# In Silico Affinity Maturation of a Minibinder Against Spo0A

The target is the Sporulation initiation factor Spo0A domain protein from Lachnospiraceae, and the binder is a three-helix minibinder.

Target sequence: MTDNIYTWTPIDIRLNRRLTLLLNRLEISPKLKGYLYLKCALSLCINDTEYLTGITKKLYPFIAGNYNTSAAAVERAIRTSIDILWHSHARMTYQELTNCFSDERPTNAQFIALLTHTILFL

Starting binder sequence: SELERKKRRLLREFERLVRRLSKRKLSPSKKKKIKNALEKTKEFAKSGDNKRFIQWLQVQIVIFEAALAQ

The two are predicted to dock like this:
């Protein structure tokens, strides 16, 4: 049995269900490591928006520690999932859900912030 | 208090970003999104829920910074 090493508590079960549904609507594959890292990132940011002020300095290192990997690997895995989404029909779903400003491919930070916005405020 | 100082700092930063973005040539859709964000900011400010107001501002700052970078 693989233990979940991320820091959320049982109270986060409802949030985990919402994030699973969201990532499924965006067709982000649970077979990719980016799925796991994004769910963790969104859970962290939704619970503490200070993580949004420090994506590279706080968020990635924290996730990397939870999954025994590097911050660079976390960044790359998230980028890969976003790249796949951006080149699929799920791009339109993302744009509609987030009501984003830009037609350009989002950075990891933009993607995480916009999905955090969607859960917290929409 | 520390909370009030944080609120004022974040609000000033958000308003600064809005002013910079508003000076650009923007589509009507983007102008509407800016207007809606300002209206929502006023709603959160009036609500008295300081924690939620700070959450709102922190998220909007990242979104608006990203929009300016493009």
């Amino acid at each position: 049995m693989t233990d979940n090493i991320y820091t959320w508590t049982p109270i986060d079960i409802r949030l985990n269900r919402r994030l699973t549904l969201l990532l499924n609507r965006l067709e982000i594959s649970p077979k990719l490591k980016g799925y796991l890292y994004l769910k963790c990132a969104l859970s962290l940011c939704i619970n503490d928006t200070e993580y949004l002020t420090g994506i590279t300095k706080k968020l990635y290192p924290f996730i990397a520690g939870n999954y025994n990997t590097s911050a660079a690997a976390v960044e790359r895995a998230i980028r890969t999932s976003i790249d796949i989404l951006w080149h699929s029909h799920a791009r339109m779903t993302y744009q509609e859900l987030t009501n984003c400003f830009s037609d350009e491919r989002p950075t990891n930070a933009q993607f995480i912030a916009l999905l955090t916005h969607t859960i917290l405020f929409l | 208090s520390e909370l009030e100082r944080k609120k004022r700092r974040l609000l000033r930063e958000f308003e600064r970003l809005v002013r910079r973005l508003s000076k650009r040539k923007l589509s009507p859709s983007k102008k509407k999104k800016i207007k809606n964000a300002l209206e929502k900011t006023k709603e959160f400010a009036k609500s008295g829920d300081n924690k939620r107001f700070i959450q709102w501002l922190q998220v909007q700052i990242v979104i608006f910074e990203a929009a300016l970078a493009q």

The structures and the effects on binding described here were all computed, and no experiment has tested them.

## 1. R52H + Q55N

The mutant R52H + Q55N changed two residues of the binder's helix 3, and its predicted affinity fell sharply. In the starting design, binder Arg52 hydrogen-bonded to the backbone of target Leu120 and packed against target Phe121, while binder Gln55 lay against target Thr49 and Phe121. With His52 and Asn55, the model no longer settled on a reliable placement. Both new side chains are shorter, which may have cost them reach, but the two mutations were not separated. The starting design remained the current lead.

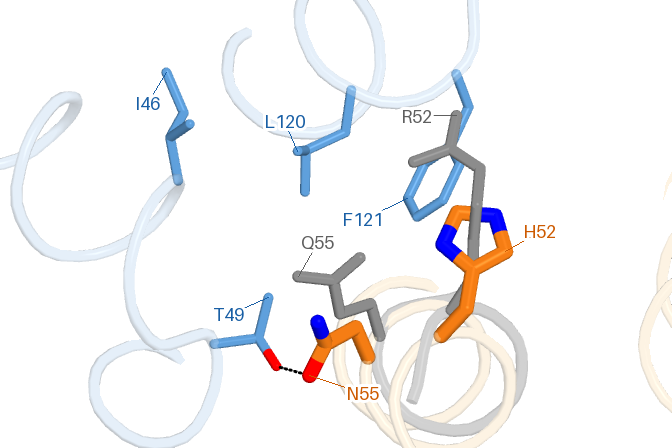
Binder mutations R52H and Q55N near target Ile46, Thr49, Leu120 and Phe121, with the old side chains in gray, the new ones in orange and the target's residues in blue. These views use one predicted model apiece and draw its polar contacts as dashes; the description keeps to bonds found in a majority of the models.

## 2. K6I + R52E

K6I in helix 1 was combined with R52E in helix 3, and predicted binding was greatly reduced. Binder Lys6 had formed a salt bridge with target Glu50, and binder Arg52 had held the backbone of target Leu120 while resting on target Phe121. No trustworthy arrangement emerged for the mutant, so its new contacts cannot be read. Uncharged Ile6 could not have kept the salt bridge, which probably contributed, though the share of each mutation is unknown. The current lead did not change.

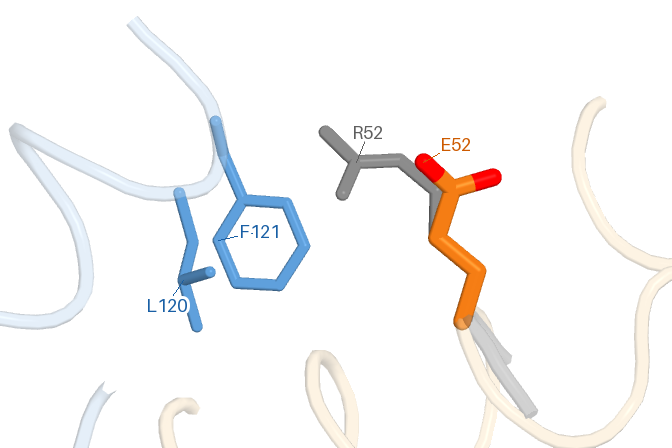
Binder mutation R52E, laid onto the earlier design's pose, near target Leu120 and Phe121.

## 3. V59W + I63Y

This mutant placed two large aromatic residues on helix 3, V59W and I63Y, and was predicted to impair binding severely. Binder Val59 had touched target Leu52, His117 and Phe121, and binder Ile63 had touched target Phe101, Leu114 and His117. The mutant's own contacts could not be modelled dependably. Trp and Tyr are much bulkier than the residues they replaced, so crowding is a reasonable inference for the pair. The starting design was kept as the current lead.

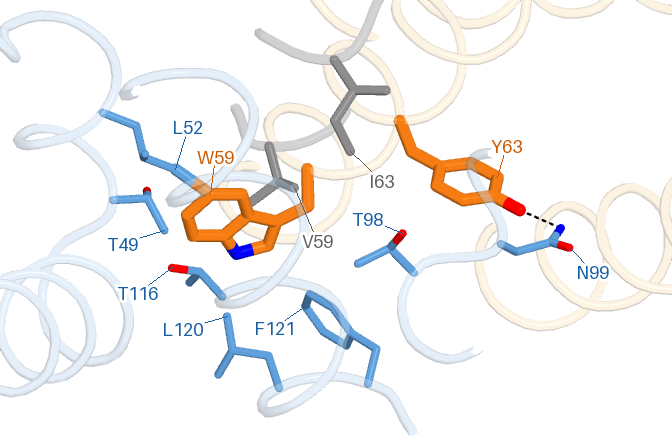
Binder mutations V59W and I63Y near target Leu52, Asn99, Thr116, Phe121 and neighboring residues.

## 4. W56F + F64M + A66H

Three helix 3 mutations, W56F, F64M and A66H, were made together, and predicted affinity decreased by a large margin. In the current lead, binder Trp56 packed against target His117 and Phe121, Phe64 against target Phe101, and Ala66 against target Gln110. The model gave no dependable position for the replacements. W56F at least preserved an aromatic ring, but this mutant alone cannot show which mutation did the harm. None of the three was carried forward.

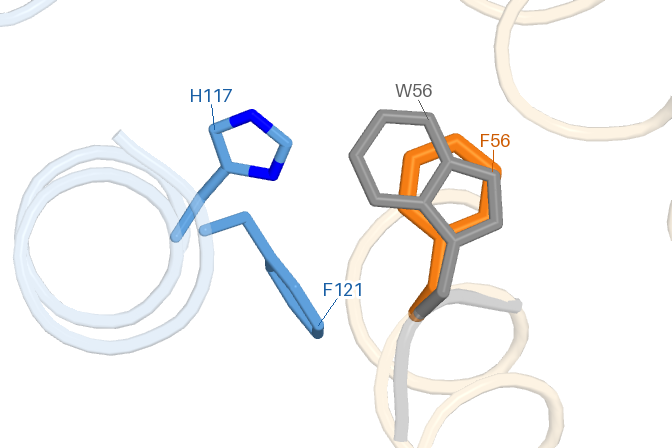
Binder mutation W56F near target His117 and Phe121.

## 5. Q60Y

Q60Y was a single mutation in helix 3, and with it predicted affinity rose. Binder Gln60 had hydrogen-bonded to target His117. Tyr60 kept a hydrogen bond to that histidine and also packed against it. Nearby, binder Val59 lost its contact with target Phe121, and binder Ile63 lost its contact with target His117. The likely benefit is the aromatic surface that Tyr added beside His117 while staying able to hydrogen-bond. The Q60Y mutant became the current lead.

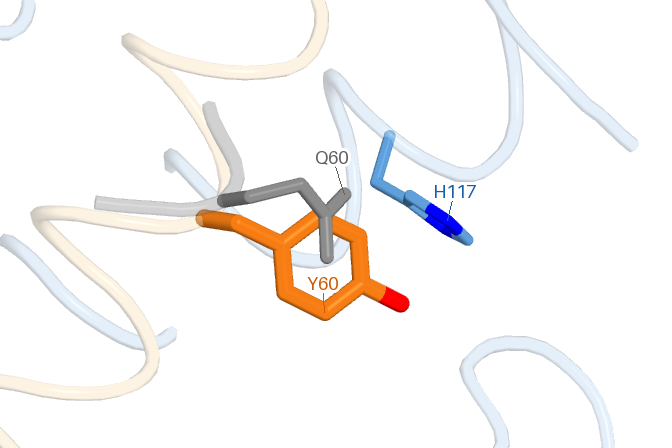
Binder mutation Q60Y beside target His117.

## 6. Y60G + I63K

Y60G and I63K, both in helix 3, were tried together, and predicted binding was strongly reduced. Binder Tyr60 had bonded to and packed on target His117, while binder Ile63 had rested on target Leu114. The mutant had no reliably modelled contacts to compare with these. Gly has no side chain to replace the tyrosine's, and Lys would bring charge to a nonpolar contact; either change could have hurt. The current lead still carried Tyr60 and Ile63.

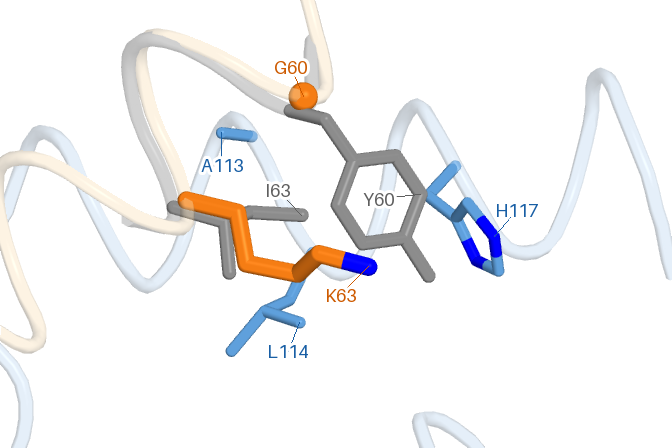
Binder mutations Y60G and I63K, laid onto the earlier design's pose, near target Ala113, Leu114 and His117.

## 7. I34P + A66S

This mutant joined I34P in helix 2 to A66S in helix 3, and its predicted affinity dropped steeply. Binder Ile34 had packed on target Phe101, and binder Ala66 on target Gln110. Neither new residue could be placed with confidence. Proline fits poorly within a helix, so I34P may have disturbed the binder's own fold, although A66S was not tested separately. The current lead was unchanged.

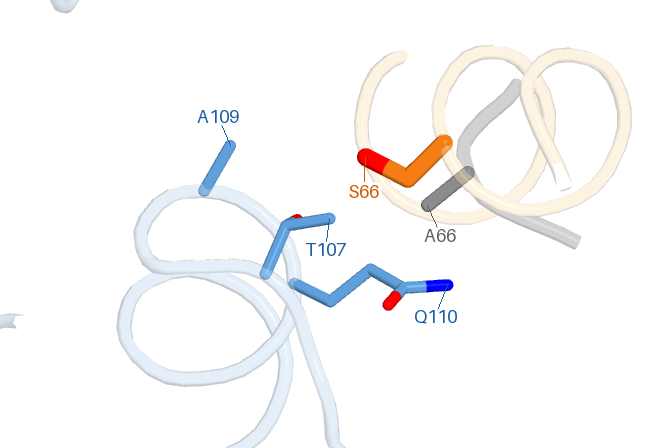
Binder mutation A66S near target Thr107, Ala109 and Gln110.

## 8. Q58Y

Q58Y stood alone in helix 3, and it was predicted to impair binding badly. Binder Gln58 had hydrogen-bonded to target Thr49 and Glu50, and had also packed against both of them and target Thr53. The model found no convincing arrangement with Tyr58. Because this was the only mutation, the predicted loss can be assigned to it. A likely reason is that bulkier Tyr does not suit the space that Gln filled. Gln58 stayed in the current lead.

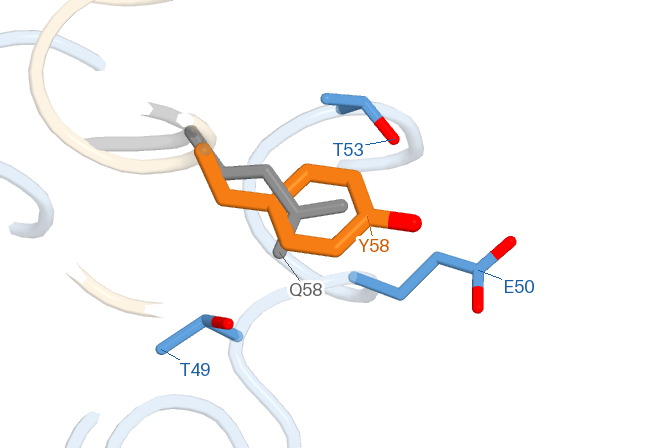
Binder mutation Q58Y near target Thr49, Glu50 and Thr53.

## 9. K6H + V59A + A67E

K6H in helix 1 was combined with V59A and A67E in helix 3, and predicted affinity fell heavily. Before the change, binder Lys6 formed a salt bridge with target Glu50, Val59 touched target Leu52 and His117, and Ala67 touched target Phe101. The mutant's contacts were too uncertain to interpret. Ala59 offers less nonpolar surface than Val59, which may have weakened that contact, but three mutations share the result. The current lead was retained.

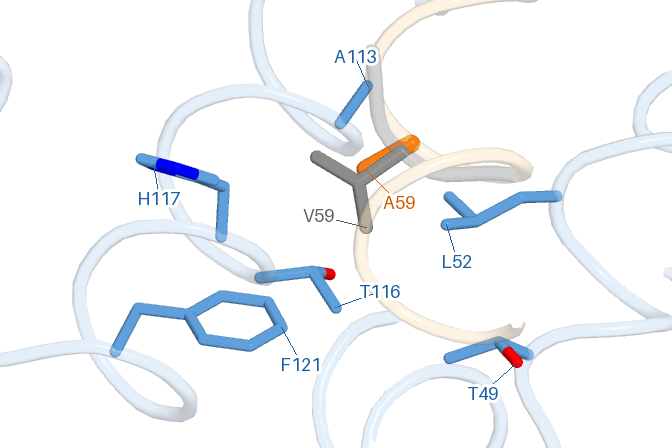
Binder mutation V59A near target Leu52, Ala113, His117, Phe121 and neighboring residues.

## 10. K30Y

K30Y was the only mutation in this mutant, in helix 2, and predicted binding was much reduced. Binder Lys30 had packed against target Phe101, whereas Tyr30 kept no lasting contact with the target. The disturbance spread: binder Lys33 lost its hydrogen bond to the backbone of target Cys100 and its contact with Phe101, and binder Gln55 lost its contact with target Leu120. Those combined losses fit the outcome, which belongs to K30Y alone. Lys30 stayed in place.

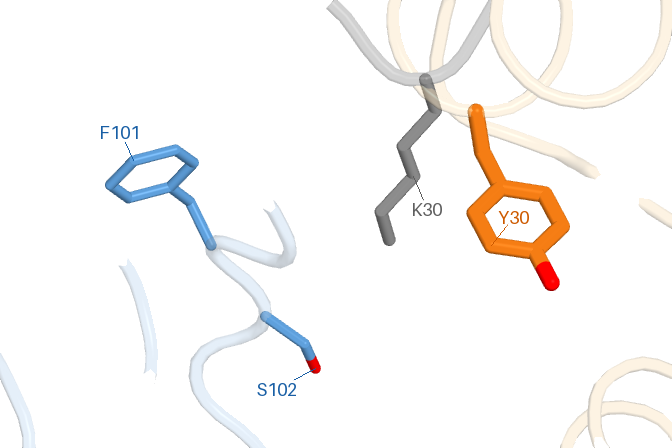
Binder mutation K30Y near target Phe101 and Ser102.

## 11. K33Q + V59I + A66E

K33Q in helix 2 was made together with V59I and A66E in helix 3, and predicted affinity rose by a large margin. Binder Lys33 had packed on target Asn99, Cys100 and Phe101 and bonded to the Cys100 backbone; Gln33 made only faint contact with target Cys100 and Leu114. Val59 had touched target Leu52 and His117, whereas Ile59 reached Leu52, Ala113, Thr116, His117 and Phe121. Glu66 added a hydrogen bond to target Thr107 and packed on Ala109 as well as Gln110.

Elsewhere, binder Gln55 gained target Phe121 but lost Leu120, Lys30 lost Phe101, and Tyr60 lost its hydrogen bond to His117. Ile's larger nonpolar surface probably helped, but the three mutations cannot be ranked. All three entered the current lead.

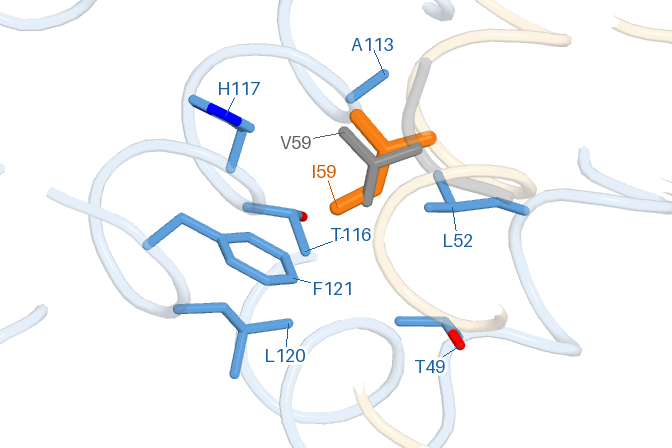
Binder mutation V59I near target Leu52, Ala113, Thr116, His117, Phe121 and neighboring residues.

## 12. W56F

W56F was tested by itself in helix 3, and predicted affinity was essentially unchanged. Binder Trp56 had packed on target Phe121, and Phe56 packed on both Phe121 and His117. An aromatic side chain remained in either case, which may be why the swap was tolerated. This also suggests that W56F was not the main problem when it was joined to F64M and A66H, although the rest of the binder differed then. The current lead kept Trp56.

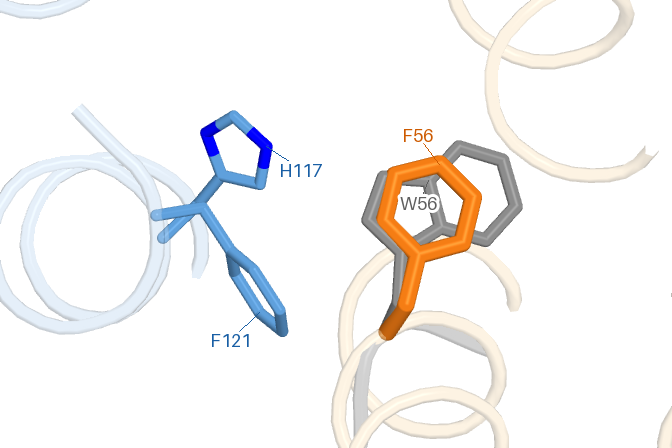
Binder mutation W56F near target His117 and Phe121.

## 13. Q33I + F44Y + A67V

Q33I and F44Y in helix 2 were paired with A67V in helix 3, and predicted binding was greatly reduced. Yet the contacts changed little. Ile33 brushed target Cys100 but no longer Leu114, Tyr44 still packed on target Phe121 as Phe44 had, and Val67 grazed target Gln110 just as Ala67 had. Binder Lys30 even gained a salt bridge with target Glu104. These contacts do not explain the predicted loss, and none of the mutations was isolated. The current lead stood.

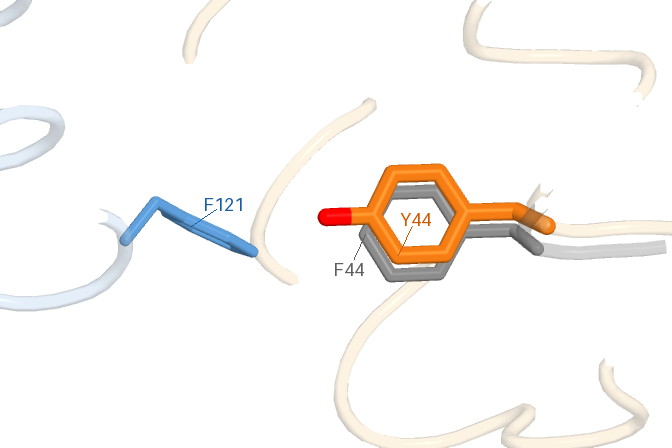
Binder mutation F44Y beside target Phe121.

## 14. I63V + Q70R

I63V in helix 3 was combined with Q70R in the loop that ends the binder, and predicted binding was improved. Binder Ile63 had packed on target Ala113 and Leu114; Val63 kept Leu114, and its backbone hydrogen-bonded to target Gln110. Gln70 had made only light contact with target Glu104, Arg105, Thr107 and Gln110. Arg70 formed hydrogen bonds to the backbone of Arg105 and to Gln110. The longer, polar Arg side chain plausibly helped, though I63V may have contributed too. Both mutations joined the current lead.

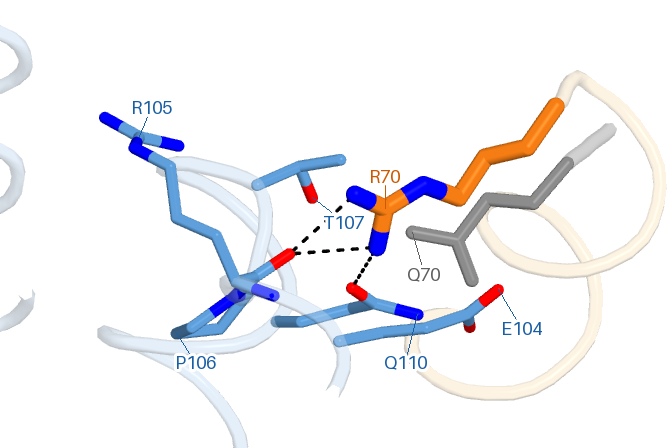
Binder mutation Q70R near target Glu104, Arg105, Pro106, Thr107 and Gln110.

## 15. E13K + W56F

E13K in helix 1 accompanied W56F in helix 3, and the mutant's predicted affinity showed no meaningful change. Neither Glu13 nor Lys13 made a lasting contact with the target, so even a reversal of charge there had little to act on. Binder Trp56 had packed on target Phe121, and Phe56 again touched both Phe121 and His117. The current lead kept Glu13 and Trp56.

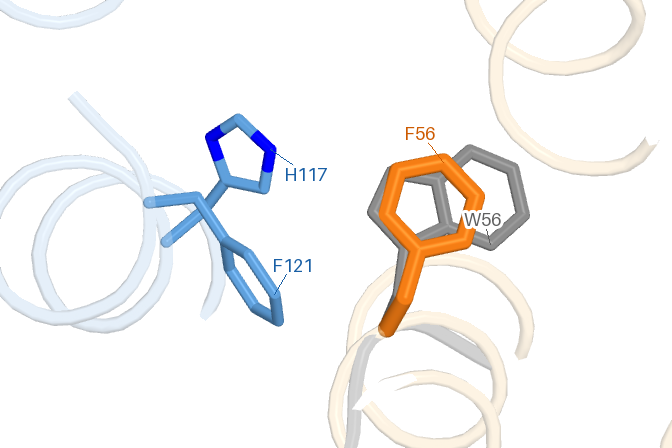
Binder mutation W56F, from the mutant E13K + W56F, near target His117 and Phe121.

## 16. S29N + F44Q

Two helix 2 mutations, S29N and F44Q, were made together, and predicted affinity decreased. Binder Ser29 had lightly touched target Phe101 and Ser102; Asn29 touched those and Asp103. Gln44 still packed on target Phe121, as Phe44 had. Other contacts were gained: binder Lys30 with target Glu104 through a salt bridge, Gln33 with Cys100, and Trp56 with His117. The contact list therefore gives no reason for the loss, and neither mutation was adopted.

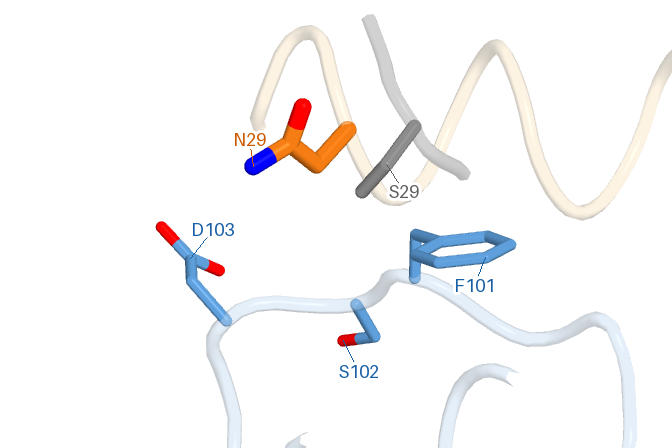
Binder mutation S29N near target Phe101, Ser102 and Asp103.

## 17. Q58E + E66F

Q58E and E66F, both in helix 3, were combined, and predicted binding was sharply reduced. Glu58 kept a hydrogen bond to target Thr49, bonded to the backbone of Glu50, and still packed on Thr49, Glu50 and Thr53. However, its negative charge sat close to that of target Glu50, and the likely repulsion offers one reason for the loss. Phe66 still packed on target Thr107, Ala109 and Gln110 but lacked Glu66's hydrogen bond to Thr107. The current lead kept Gln58 and Glu66.

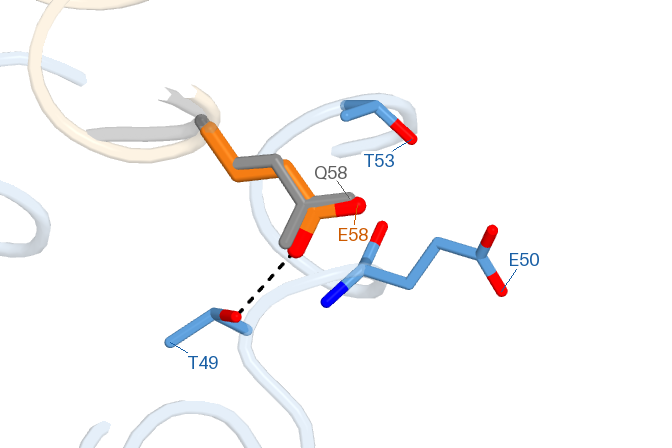
Binder mutation Q58E near target Thr49, Glu50 and Thr53.

## 18. Q55E + Q58W

Q55E and Q58W changed two glutamines of helix 3, and predicted affinity fell by a wide margin. Binder Gln55 had packed on target Thr49 and Phe121. Gln58 had hydrogen-bonded to target Thr49 and Glu50 while packing on both and on Thr53. The mutant's binding arrangement was left unresolved. Trp is far larger than Gln, so poor fit at position 58 is a plausible cause, but Q55E could also have contributed. Both glutamines remained in the current lead.

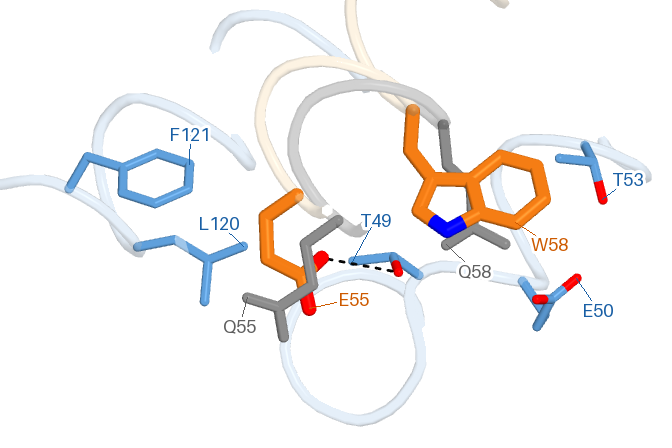
Binder mutations Q55E and Q58W near target Thr49, Glu50, Thr53, Leu120 and Phe121.

## 19. S29P + I59K + E66Q

S29P in helix 2 was joined to I59K and E66Q in helix 3, and the mutant was predicted to impair binding severely. Binder Ser29 had only grazed target Phe101 and Ser102. Ile59 had packed on target Leu52, Ala113, Thr116, His117 and Phe121, and Glu66 had bonded to Thr107 while packing on Thr107, Ala109 and Gln110. No credible set of new contacts was obtained. Lys59 would bring a charge into a largely nonpolar contact, a likely but unisolated cause. The current lead was kept.

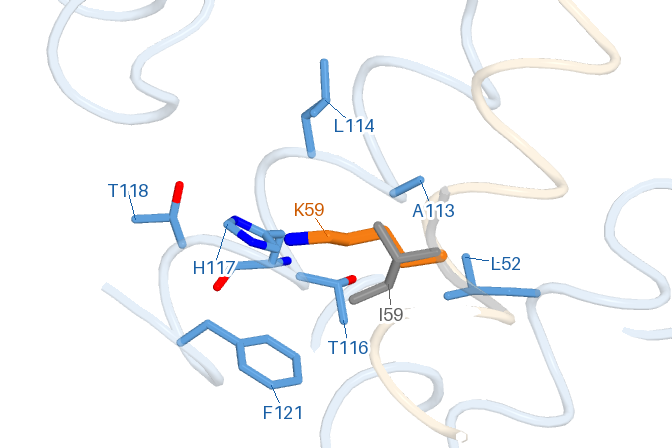
Binder mutation I59K, laid onto the earlier design's pose, near target Leu52, Ala113, Thr116, His117, Phe121 and neighboring residues.

## The best design and what this target wants

The best design overall was the mutant from section 14. It carried K33Q, V59I, Q60Y, I63V, A66E and Q70R, and its predicted affinity was far above that of the starting design.

Final binder sequence: SELERKKRRLLREFERLVRRLSKRKLSPSKKKQIKNALEKTKEFAKSGDNKRFIQWLQIYIVVFEEALAR

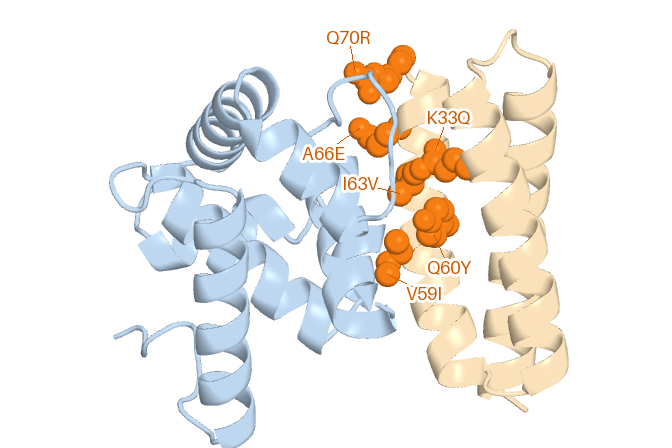
The whole final complex, with the target in pale blue, the binder in pale orange and the side chains that differ from the start shown as orange spheres.

The predictions favored a binder whose helix 3 carries most of the interface. At position 59, they favored a mid-sized nonpolar side chain facing target Leu52, Ala113, Thr116, His117 and Phe121. Ile was in the best design, while mutants with Trp, Ala or Lys there all did badly, though always alongside other mutations. Position 63 also held a modest nonpolar residue, Val, against target Leu114; mutants with Tyr or Lys there fared poorly, again in combination.

Position 60 favored Tyr beside target His117, a gain seen in isolation. Position 56 accepted Trp or Phe, so an aromatic ring seems sufficient. Position 58 favored Gln, which bonded to target Thr49 and Glu50. Tyr alone was harmful there, and mutants with Trp or Glu also lost predicted affinity, which argues for avoiding bulk and negative charge near Glu50.

Around the edges, polar and charged residues had clearer roles. The best design kept Lys6 opposite target Glu50, Arg52 on the Leu120 backbone, and Gln55 against Thr49 and Phe121; every mutant that changed one of them did worse, but never with that mutation alone. Glu66 bonded to target Thr107, and Arg70 to Gln110 and the Arg105 backbone. Both arrived with other mutations, so their separate value is uncertain.

In helix 2, the predictions favored keeping Lys30, since Tyr alone was damaging. Phe44 also looks worth keeping, although the contacts did not show why. Proline within the binder's helices is best avoided, with the caution that it was only tried in combination.